# Designing a nanobody against RuvA

The target is the Holliday junction branch migration complex subunit RuvA from Candidatus Magasanikbacteria.

Target sequence: MIAFLSGIIKEKEKQALTVIVGGIGYKIFVSNKLLEESKVGQAIEVYTHLQIREDAWELYGFSSRIDLDFFKLLLSVNGVGPKSALHIFNIGTTEEISRAIAEGDIAFLTKISGIGRKTAERMILDLKNKVGVLSGGGSMPARGAAADVVDALVQMGYSLADARSAVQKVGAQKDAGVLLKKTLAVLKT

Starting nanobody, numbered sequentially along the chain: QVQLVESGGGLVQAGGSLRLSCAASGFTISTSYMGWYRQAPGKEREFVAAIDPSGSDTYYADSVKGRFTISRDNAKNTVYLQMNSLKPEDTAVYYCAVIEPRRGSAVLGPAYWGQGTQVTVSS

The two are predicted to dock like this:
């Protein structure tokens, strides 16, 4: 397993970088954004996924652990291969794509080369409940917002039972910040 | 506080050699990529050479490849640039830099510059 590489960019191709590490050149497939940011001679540090095929070993590289984890989540969907999953990063950020999955936005997902309507529907079905973990802020309806607020309330010293009851009384909100504020108001009564 | 101090510059005839040194203080360079850059009058600062933390991997701009050698001595917290077969076009202020991760990018870039050392190559 190759999980991370730190080296110097020797060569730049249309979809890949060659990175020298200890005298060895690693060909790493990357998103268009990372490719555009990169110049030969620059140092680079990437989180990697090693795809083992019958006749090849392929490395896919990402600038953050969050992006790598999202790529692996996409690979779990039948009909989504590693090159298709990489191309998803060309149409939006991890947050934008996660939002599209959570909202069932098939039109957005089918913009991805190699992703048809059937595969986009499978992505939504398989991943809708999982993409809430990747939500970072209050800009997105998150399935896990209630769990995040419950955890925060427990860290503040409220009992688990009280925290869950209060969150349930308030109900669904647009983001965790709004939910937290309203839940705290309930707990003070 | 991070400080980088370049030395070893001067006036040299074409075809001659100089060795630049970059002594670091306020941090340990052994975990950092290090680089040399140069700036000729009226031009932008340009990349010259880079070296990985262990010293095993180096990279050079095409204009200096085969003539310049970057090296490091992590025990002395120092980076070197050996410059051979110097040409008048190598005349510039030479800067050492720590090469570090940038926020939100996998690509590392120069940070923590020294004051520079002048290299002048006469014909």
């Amino acid at each position: 397993m190759i999980a991370f590489l730190s080296g110097i960019i020797k060569e730049k191709e249309k979809q890949a970088l060659t990175v020298i590490v200890g005298g060895i050149g690693y060909k790493i497939f990357v998103s268009n954004k990372l490719l555009e940011e990169s110049k030969v001679g620059q140092a680079i540090e990437v989180y990697t996924h090693l795809q083992i095929r019958e006749d090849a070993w392929e490395l896919y590289g990402f600038s953050s652990r969050i992006d790598l984890d999202f790529f692996k989540l996409l690979l779990s969907v039948n009909g989504v291969g590693p090159k298709s999953a990489l191309h998803i990063f060309n149409i939006g950020t991890t947050e934008e794509i996660s939002r599209a999955i959570a909202e069932g936005d098939i039109a957005f997902l089918t913009k991805i080369s190699g992703i048809g309507r059937k595969t986009a529907e499978r992505m939504i079905l398989d991943l809708k409940n999982k993409v809430g973990v990747l939500s970072g802020g209050g800009s997105m309806p998150a399935r896990g917002a209630a769990a995040d607020v419950v955890d925060a309330l427990v860290q503040m010293g409220y009992s688990l039972a009280d925290a869950r009851s209060a969150v349930q009384k308030v109900g669904a909100q647009k983001d965790a910040g709004v939910l937290l504020k309203k839940t705290l108001a309930v707990l003070k009564t | 506080q991070v400080q980088l101090v370049e030395s070893g510059g001067g006036l040299v005839q074409a075809g001659g050699s100089l060795r630049l040194s970059c002594a670091a203080s306020g941090f340990t360079i052994s975990t950092s990529y290090m680089g040399w850059y140069r700036q000729a009058p009226g031009k932008e600062r340009e990349f010259v050479a880079a070296i990985d933390p262990s010293g095993s991997d180096t990279y050079y701009a095409d204009s200096v490849k085969g003539r310049f050698t970057i090296s490091r001595d992590n025990a002395k917290n120092t980076v070197y640039l050996q410059m051979n077969s110097l040409k008048p076009e190598d005349t510039a202020v030479y800067y050492c830099a720590v090469i570090e991760p940038r926020r939100g990018s996998a690509v590392l870039g120069p940070a923590y510059w020294g004051q520079g050392t002048q290299v002048t190559v006469s014909s």

All structures and binding effects described here are computed, and none has been measured.

## Asp57 to Leu and Pro101 to Leu

Changing the binder's Asp57 and Pro101 to leucine is expected to reduce affinity sharply. Asp57, in CDR2, lies against target Val21 and hydrogen-bonds to the backbone of the Gly22–Gly23 loop, whereas Pro101, in CDR3, only grazes target Glu45. The mutant has no reliable docked position. Leucine's side chain cannot replace the aspartate's bonds, but the two changes cannot be judged separately here.

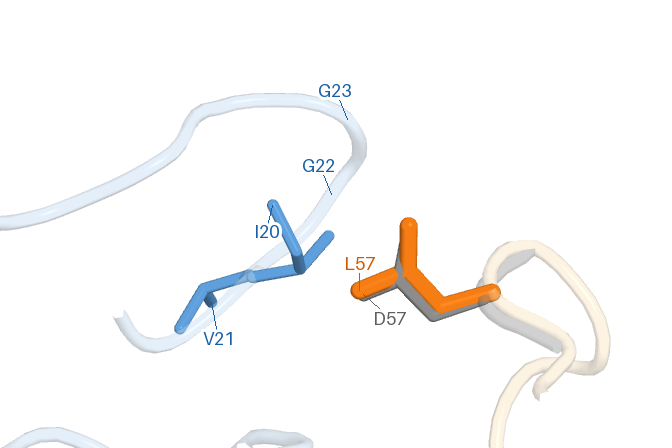
Asp57 to Leu, overlaid on the parent pose, with the old side chain gray, the new one orange and target Ile20 to Gly23 blue. In every panel, a dashed line is a polar contact in that particular model; the text goes by what most predictions agree on, which may be fewer bonds.

## Asp57 to Gly

With glycine at binder position 57, the mutant ranks lower than the parent sequence. The contacts with target Val21, Gly22 and Gly23 disappear, and glycine makes no lasting replacement. Carboxylates are good partners for exposed backbone NH groups, so the loss probably reflects a missing polar anchor.

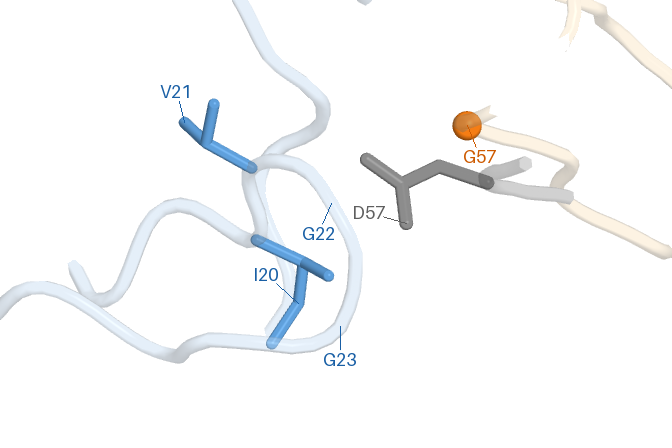
Asp57 to Gly beside target Ile20, Val21, Gly22 and Gly23.

## Asp57 to Met

Methionine in place of Asp57 ranks far lower, and the complex cannot be modelled with confidence. Like glycine, it gives up the bonds to the target loop. Its greater cost suggests that a long, nonpolar side chain also fits poorly there.

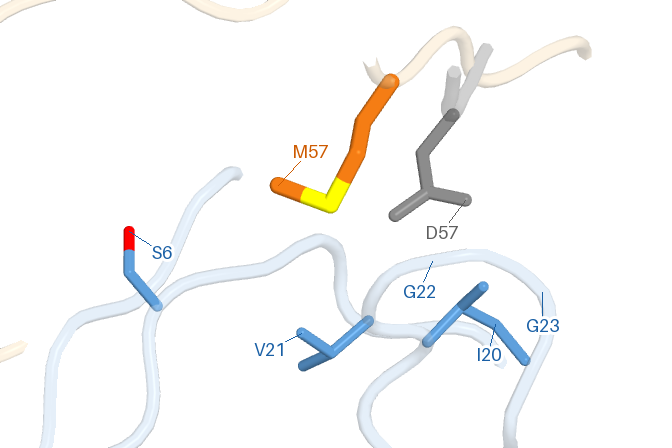
Asp57 to Met with target Ser6 and Ile20 to Gly23.

## Val107 to Glu

A large drop in affinity is predicted when Val107 in CDR3 becomes glutamate. Valine nestles among target Glu37, Ser38, Gln42 and Ile44, while the mutant finds no dependable binding position. Glutamate would put a negative charge in a partly nonpolar site beside another acid, a likely source of the penalty.

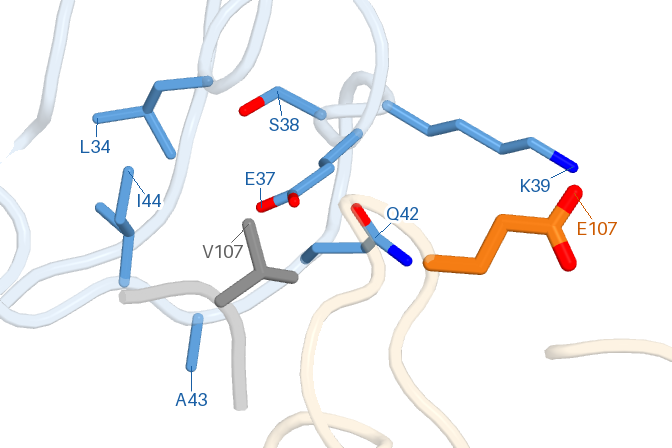
Val107 to Glu, overlaid on the parent pose, near target Leu34, Glu37 to Lys39 and Gln42 to Ile44.

## Asp57 to Trp

Replacing Asp57 with tryptophan is expected to reduce affinity greatly, and the docking becomes uncertain. The large ring cannot accept hydrogen bonds from target Gly22 and Gly23 as a carboxylate can. Together with glycine and methionine, it suggests that this loop needs a compact polar partner.

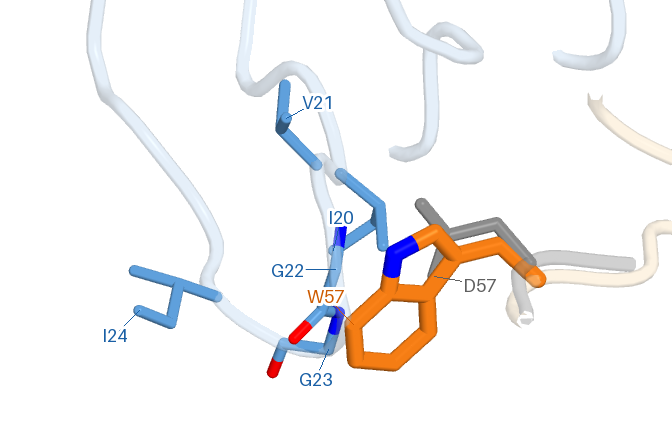
Asp57 to Trp, overlaid on the parent pose, beside target Ile20 to Ile24.

## Tyr33 to Lys

The mutant with lysine for Tyr33, in CDR1, ranks much lower. Tyrosine hydrogen-bonds to the side chain of target Ser6 and the backbone of Ser6 and Gly7, and it rests against Gly7, Ile8 and Ala43. With lysine, no convincing complex emerges. A flexible, charged chain probably cannot imitate a flat ring that holds a hydroxyl in place.

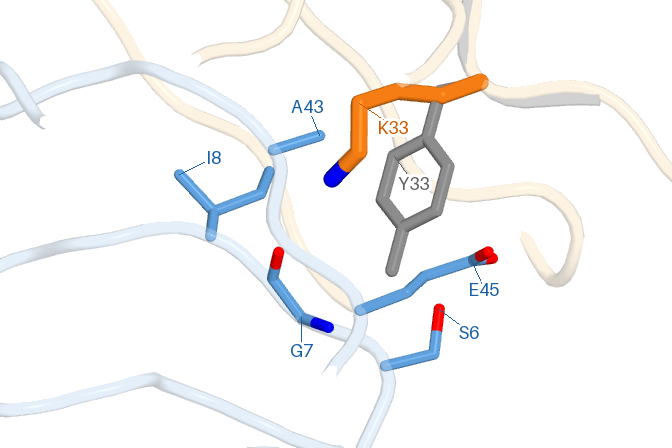
Tyr33 to Lys, overlaid on the parent pose, with target Ser6 to Ile8, Ala43 and Glu45.

## Tyr33 to Asn

Asparagine at binder position 33 is also expected to reduce affinity severely, leaving the binding geometry unresolved. Its amide can form hydrogen bonds, but is probably too short to reach target Ser6 while covering Ile8 and Ala43. Polarity alone appears insufficient.

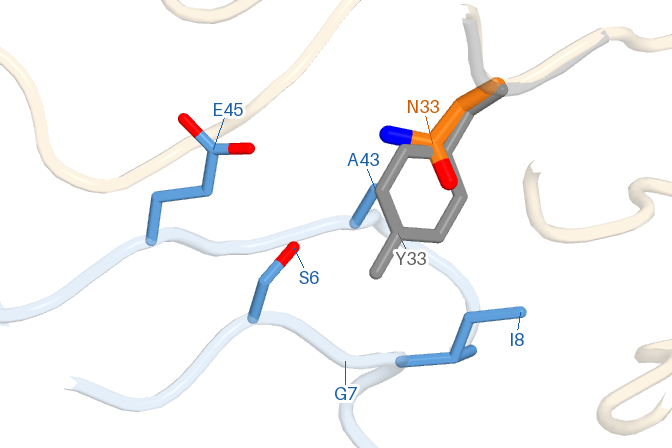
Tyr33 to Asn, overlaid on the parent pose, with target Ser6 to Ile8, Ala43 and Glu45.

## Ser105 to Tyr

Changing Ser105 in CDR3 to tyrosine ranks far below the parent sequence. Serine hydrogen-bonds to Glu37 on a target helix, whereas the mutant has no trustworthy pose. Tyrosine keeps a hydroxyl but carries it much farther from the backbone, so it may overshoot the glutamate or crowd the helix.

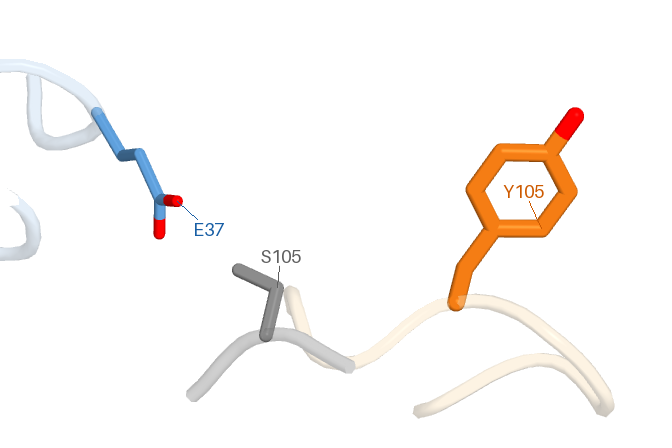
Ser105 to Tyr, overlaid on the parent pose, beside target Glu37.

## Ala106 to Val

Valine in place of Ala106 is expected to reduce affinity substantially. This CDR3 alanine fits against target Leu34, Ile44 and Ser63, and its backbone hydrogen-bonds to that of Glu45. The mutant cannot be placed reliably, which suggests that even a small branched side chain crowds the site and disturbs the backbone pairing.

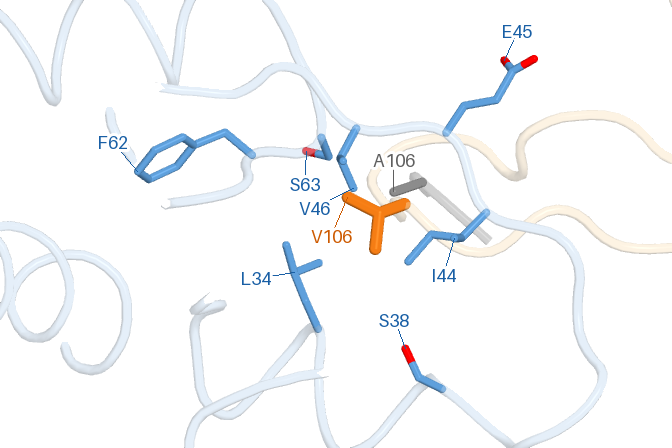
Ala106 to Val among target Leu34, Ser38, Ile44 to Val46, Phe62 and Ser63.

## Ile99 to Phe

Changing Ile99 in CDR3 to phenylalanine is expected to enhance affinity. Isoleucine only brushes target Ala43, but the ring lies against Gly41 and Gln42. Elsewhere, the binder's framework Phe47 now meets target Gly41, and its Tyr59 reaches target Lys10. The added packing appears to outweigh a potentially repulsive approach of binder Lys65 to Lys10. This mutant becomes the parent sequence.

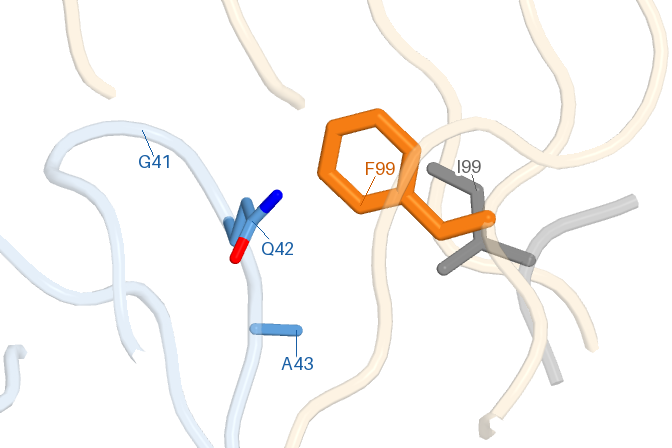
Ile99 to Phe beside target Gly41, Gln42 and Ala43.

## Tyr33 to Arg and Thr58 to Tyr

Combining Tyr33 to Arg with Thr58 to Tyr ranks much lower and yields no credible docking. Binder Thr58, in CDR2, has only a glancing contact with target Ile8, while Tyr33 engages Ser6 to Ile8 and Ala43. Losing that tyrosine is a plausible cause, given the lysine and asparagine mutants, although the change at 58 may contribute.

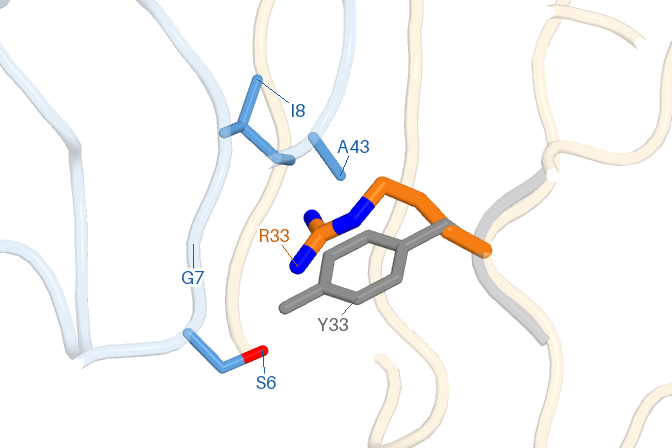
Tyr33 to Arg, overlaid on the parent pose, with target Ser6 to Ile8 and Ala43.

## Asp52 to Leu

Leucine for Asp52 in CDR2 is expected to reduce affinity steeply, and the mutant's position on the target is uncertain. The aspartate makes only marginal contact with target Ile8, so the contacts do not explain the result. It may help to shape the binder's own loop.

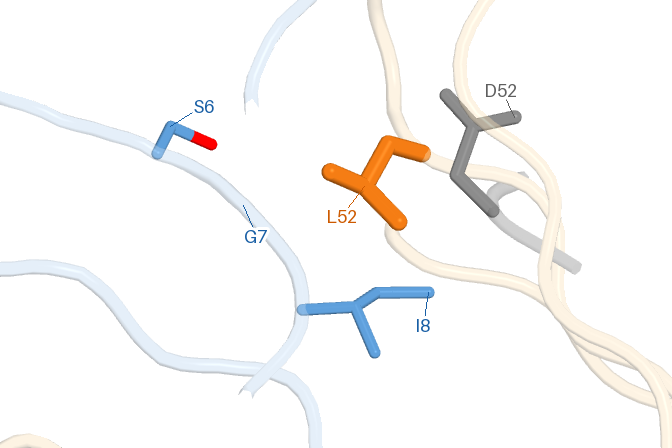
Asp52 to Leu near target Ser6, Gly7 and Ile8.

## Ala106 to Tyr

With Ala106 changed to tyrosine, the mutant ranks far lower and lacks a well-defined pose. In the current parent sequence, alanine touches target Leu34 and Ser63 and pairs with the Glu45 backbone. Valine and tyrosine differ in shape but both exceed alanine in size, pointing to a lack of room.

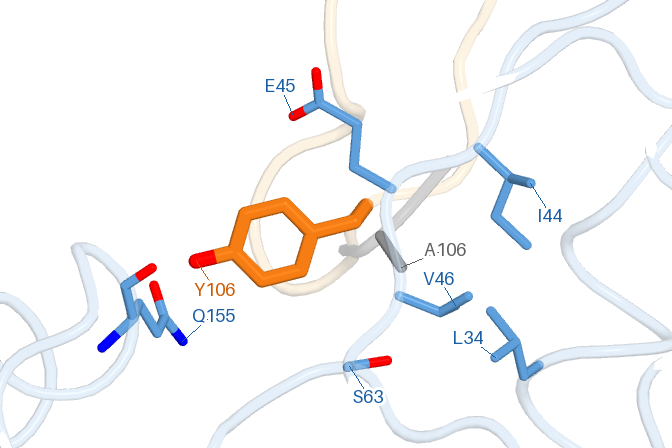
Ala106 to Tyr, overlaid on the parent pose, with target Leu34, Ile44 to Val46, Ser63 and Gln155.

## Phe99 to Gln and Gly109 to Ile

Together, the CDR3 changes Phe99 to Gln and Gly109 to Ile are expected to enhance affinity. Glutamine keeps the phenylalanine's contact with target Gln42 and adds hydrogen bonds to the backbone of Gly41 and Ala43. Its amide can both donate and accept, which suits an exposed strand. Binder Gly109 only skims Gln42, and isoleucine there has no persistent target contact, though it could affect the loop's shape. Neither change is tested alone, so the gain belongs to the pair, and both pass into the parent sequence.

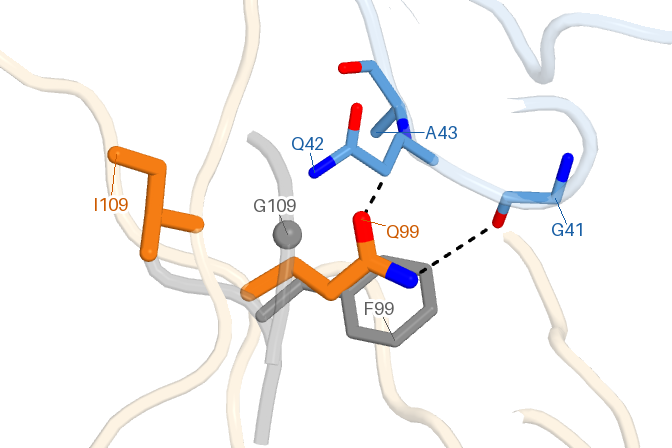
Phe99 to Gln and Gly109 to Ile, with target Gly41, Gln42 and Ala43.

## Tyr59 to Val

Replacing Tyr59 in CDR2 with valine ranks higher. Tyrosine lies against target Lys10, Val40 and Gly41, whereas valine touches Ile8 and Lys10. Binder Phe47 now reaches target Val40, and binder Ala50 meets Gly41. Binder Leu108 gains a backbone hydrogen bond to target Gln42 but loses its packing on Ile44. The smaller side chain may let neighbouring residues settle closer to the target. Val59 is carried forward in the parent sequence.

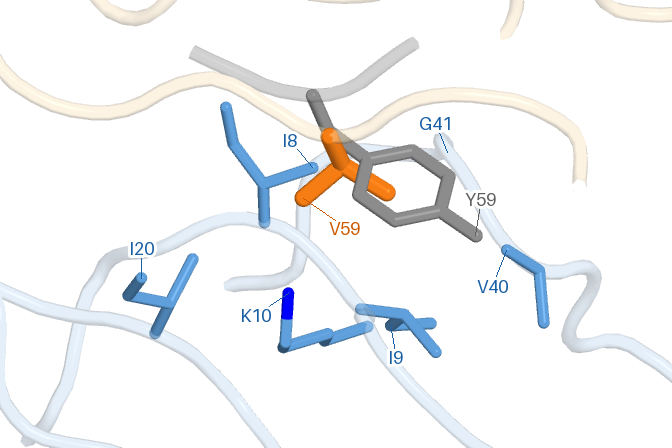
Tyr59 to Val among target Ile8 to Lys10, Ile20, Val40 and Gly41.

## Val59 to Tyr and Leu108 to Pro

Returning Val59 to tyrosine while changing Leu108 to proline is expected to reduce affinity sharply, with no reliable complex predicted. In the parent sequence, Val59 touches target Ile8 and Lys10. Leu108, in CDR3, rests on target Ala43 and Glu45, and its backbone hydrogen-bonds to Gln42 and to the Ala43 backbone. The earlier parent sequence docks with Tyr59 and differs from this mutant only at 108, which implicates proline. Lacking a backbone NH, it probably disrupts pairing with the target strand.

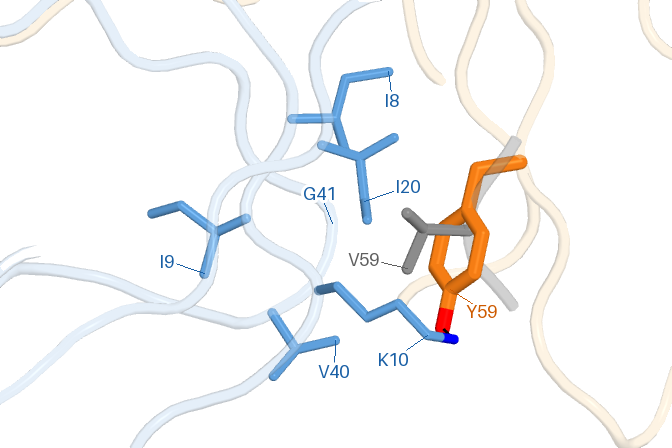
Val59 to Tyr with target Ile8 to Lys10, Ile20, Val40 and Gly41.

## What the predictions favor

The best design carries Tyr59 to Val, Ile99 to Gln and Gly109 to Ile. It ranks far higher than the starting nanobody, and its interface is modelled with confidence.

Final sequence: QVQLVESGGGLVQAGGSLRLSCAASGFTISTSYMGWYRQAPGKEREFVAAIDPSGSDTVYADSVKGRFTISRDNAKNTVYLQMNSLKPEDTAVYYCAVQEPRRGSAVLIPAYWGQGTQVTVSS

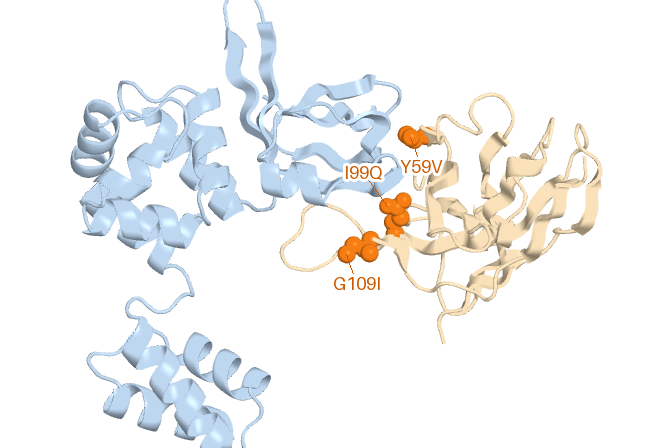
The final complex, with the target pale blue, the binder pale orange and side chains that differ from the start as orange spheres.

The predictions favor a binder that satisfies this target's exposed backbone with closely fitting residues. Along the target strand from Gly41 to Glu45, binder Ala106 and Leu108 pair through their main chains, and Gln99, adopted together with Ile109, offers a side-chain amide. Position 106 appears to need a very small residue, 107 a compact nonpolar one, and 105 a short hydrogen-bond donor for target Glu37.

Binder Tyr33 supplies both a ring and a hydroxyl to target Ser6 to Ile8, while Asp57 gives the Gly22–Gly23 loop a short hydrogen-bond acceptor. At binder position 59, valine is favored over tyrosine, with Phe47 and Ala50 covering the nearby target Val40 and Gly41.

The predictions argue against replacing Tyr33 or Asp57, adding bulk at 105 or 106, and placing an acid at 107 or proline at 108. They also favor keeping Asp52 over leucine, even though it makes little direct contact with the target.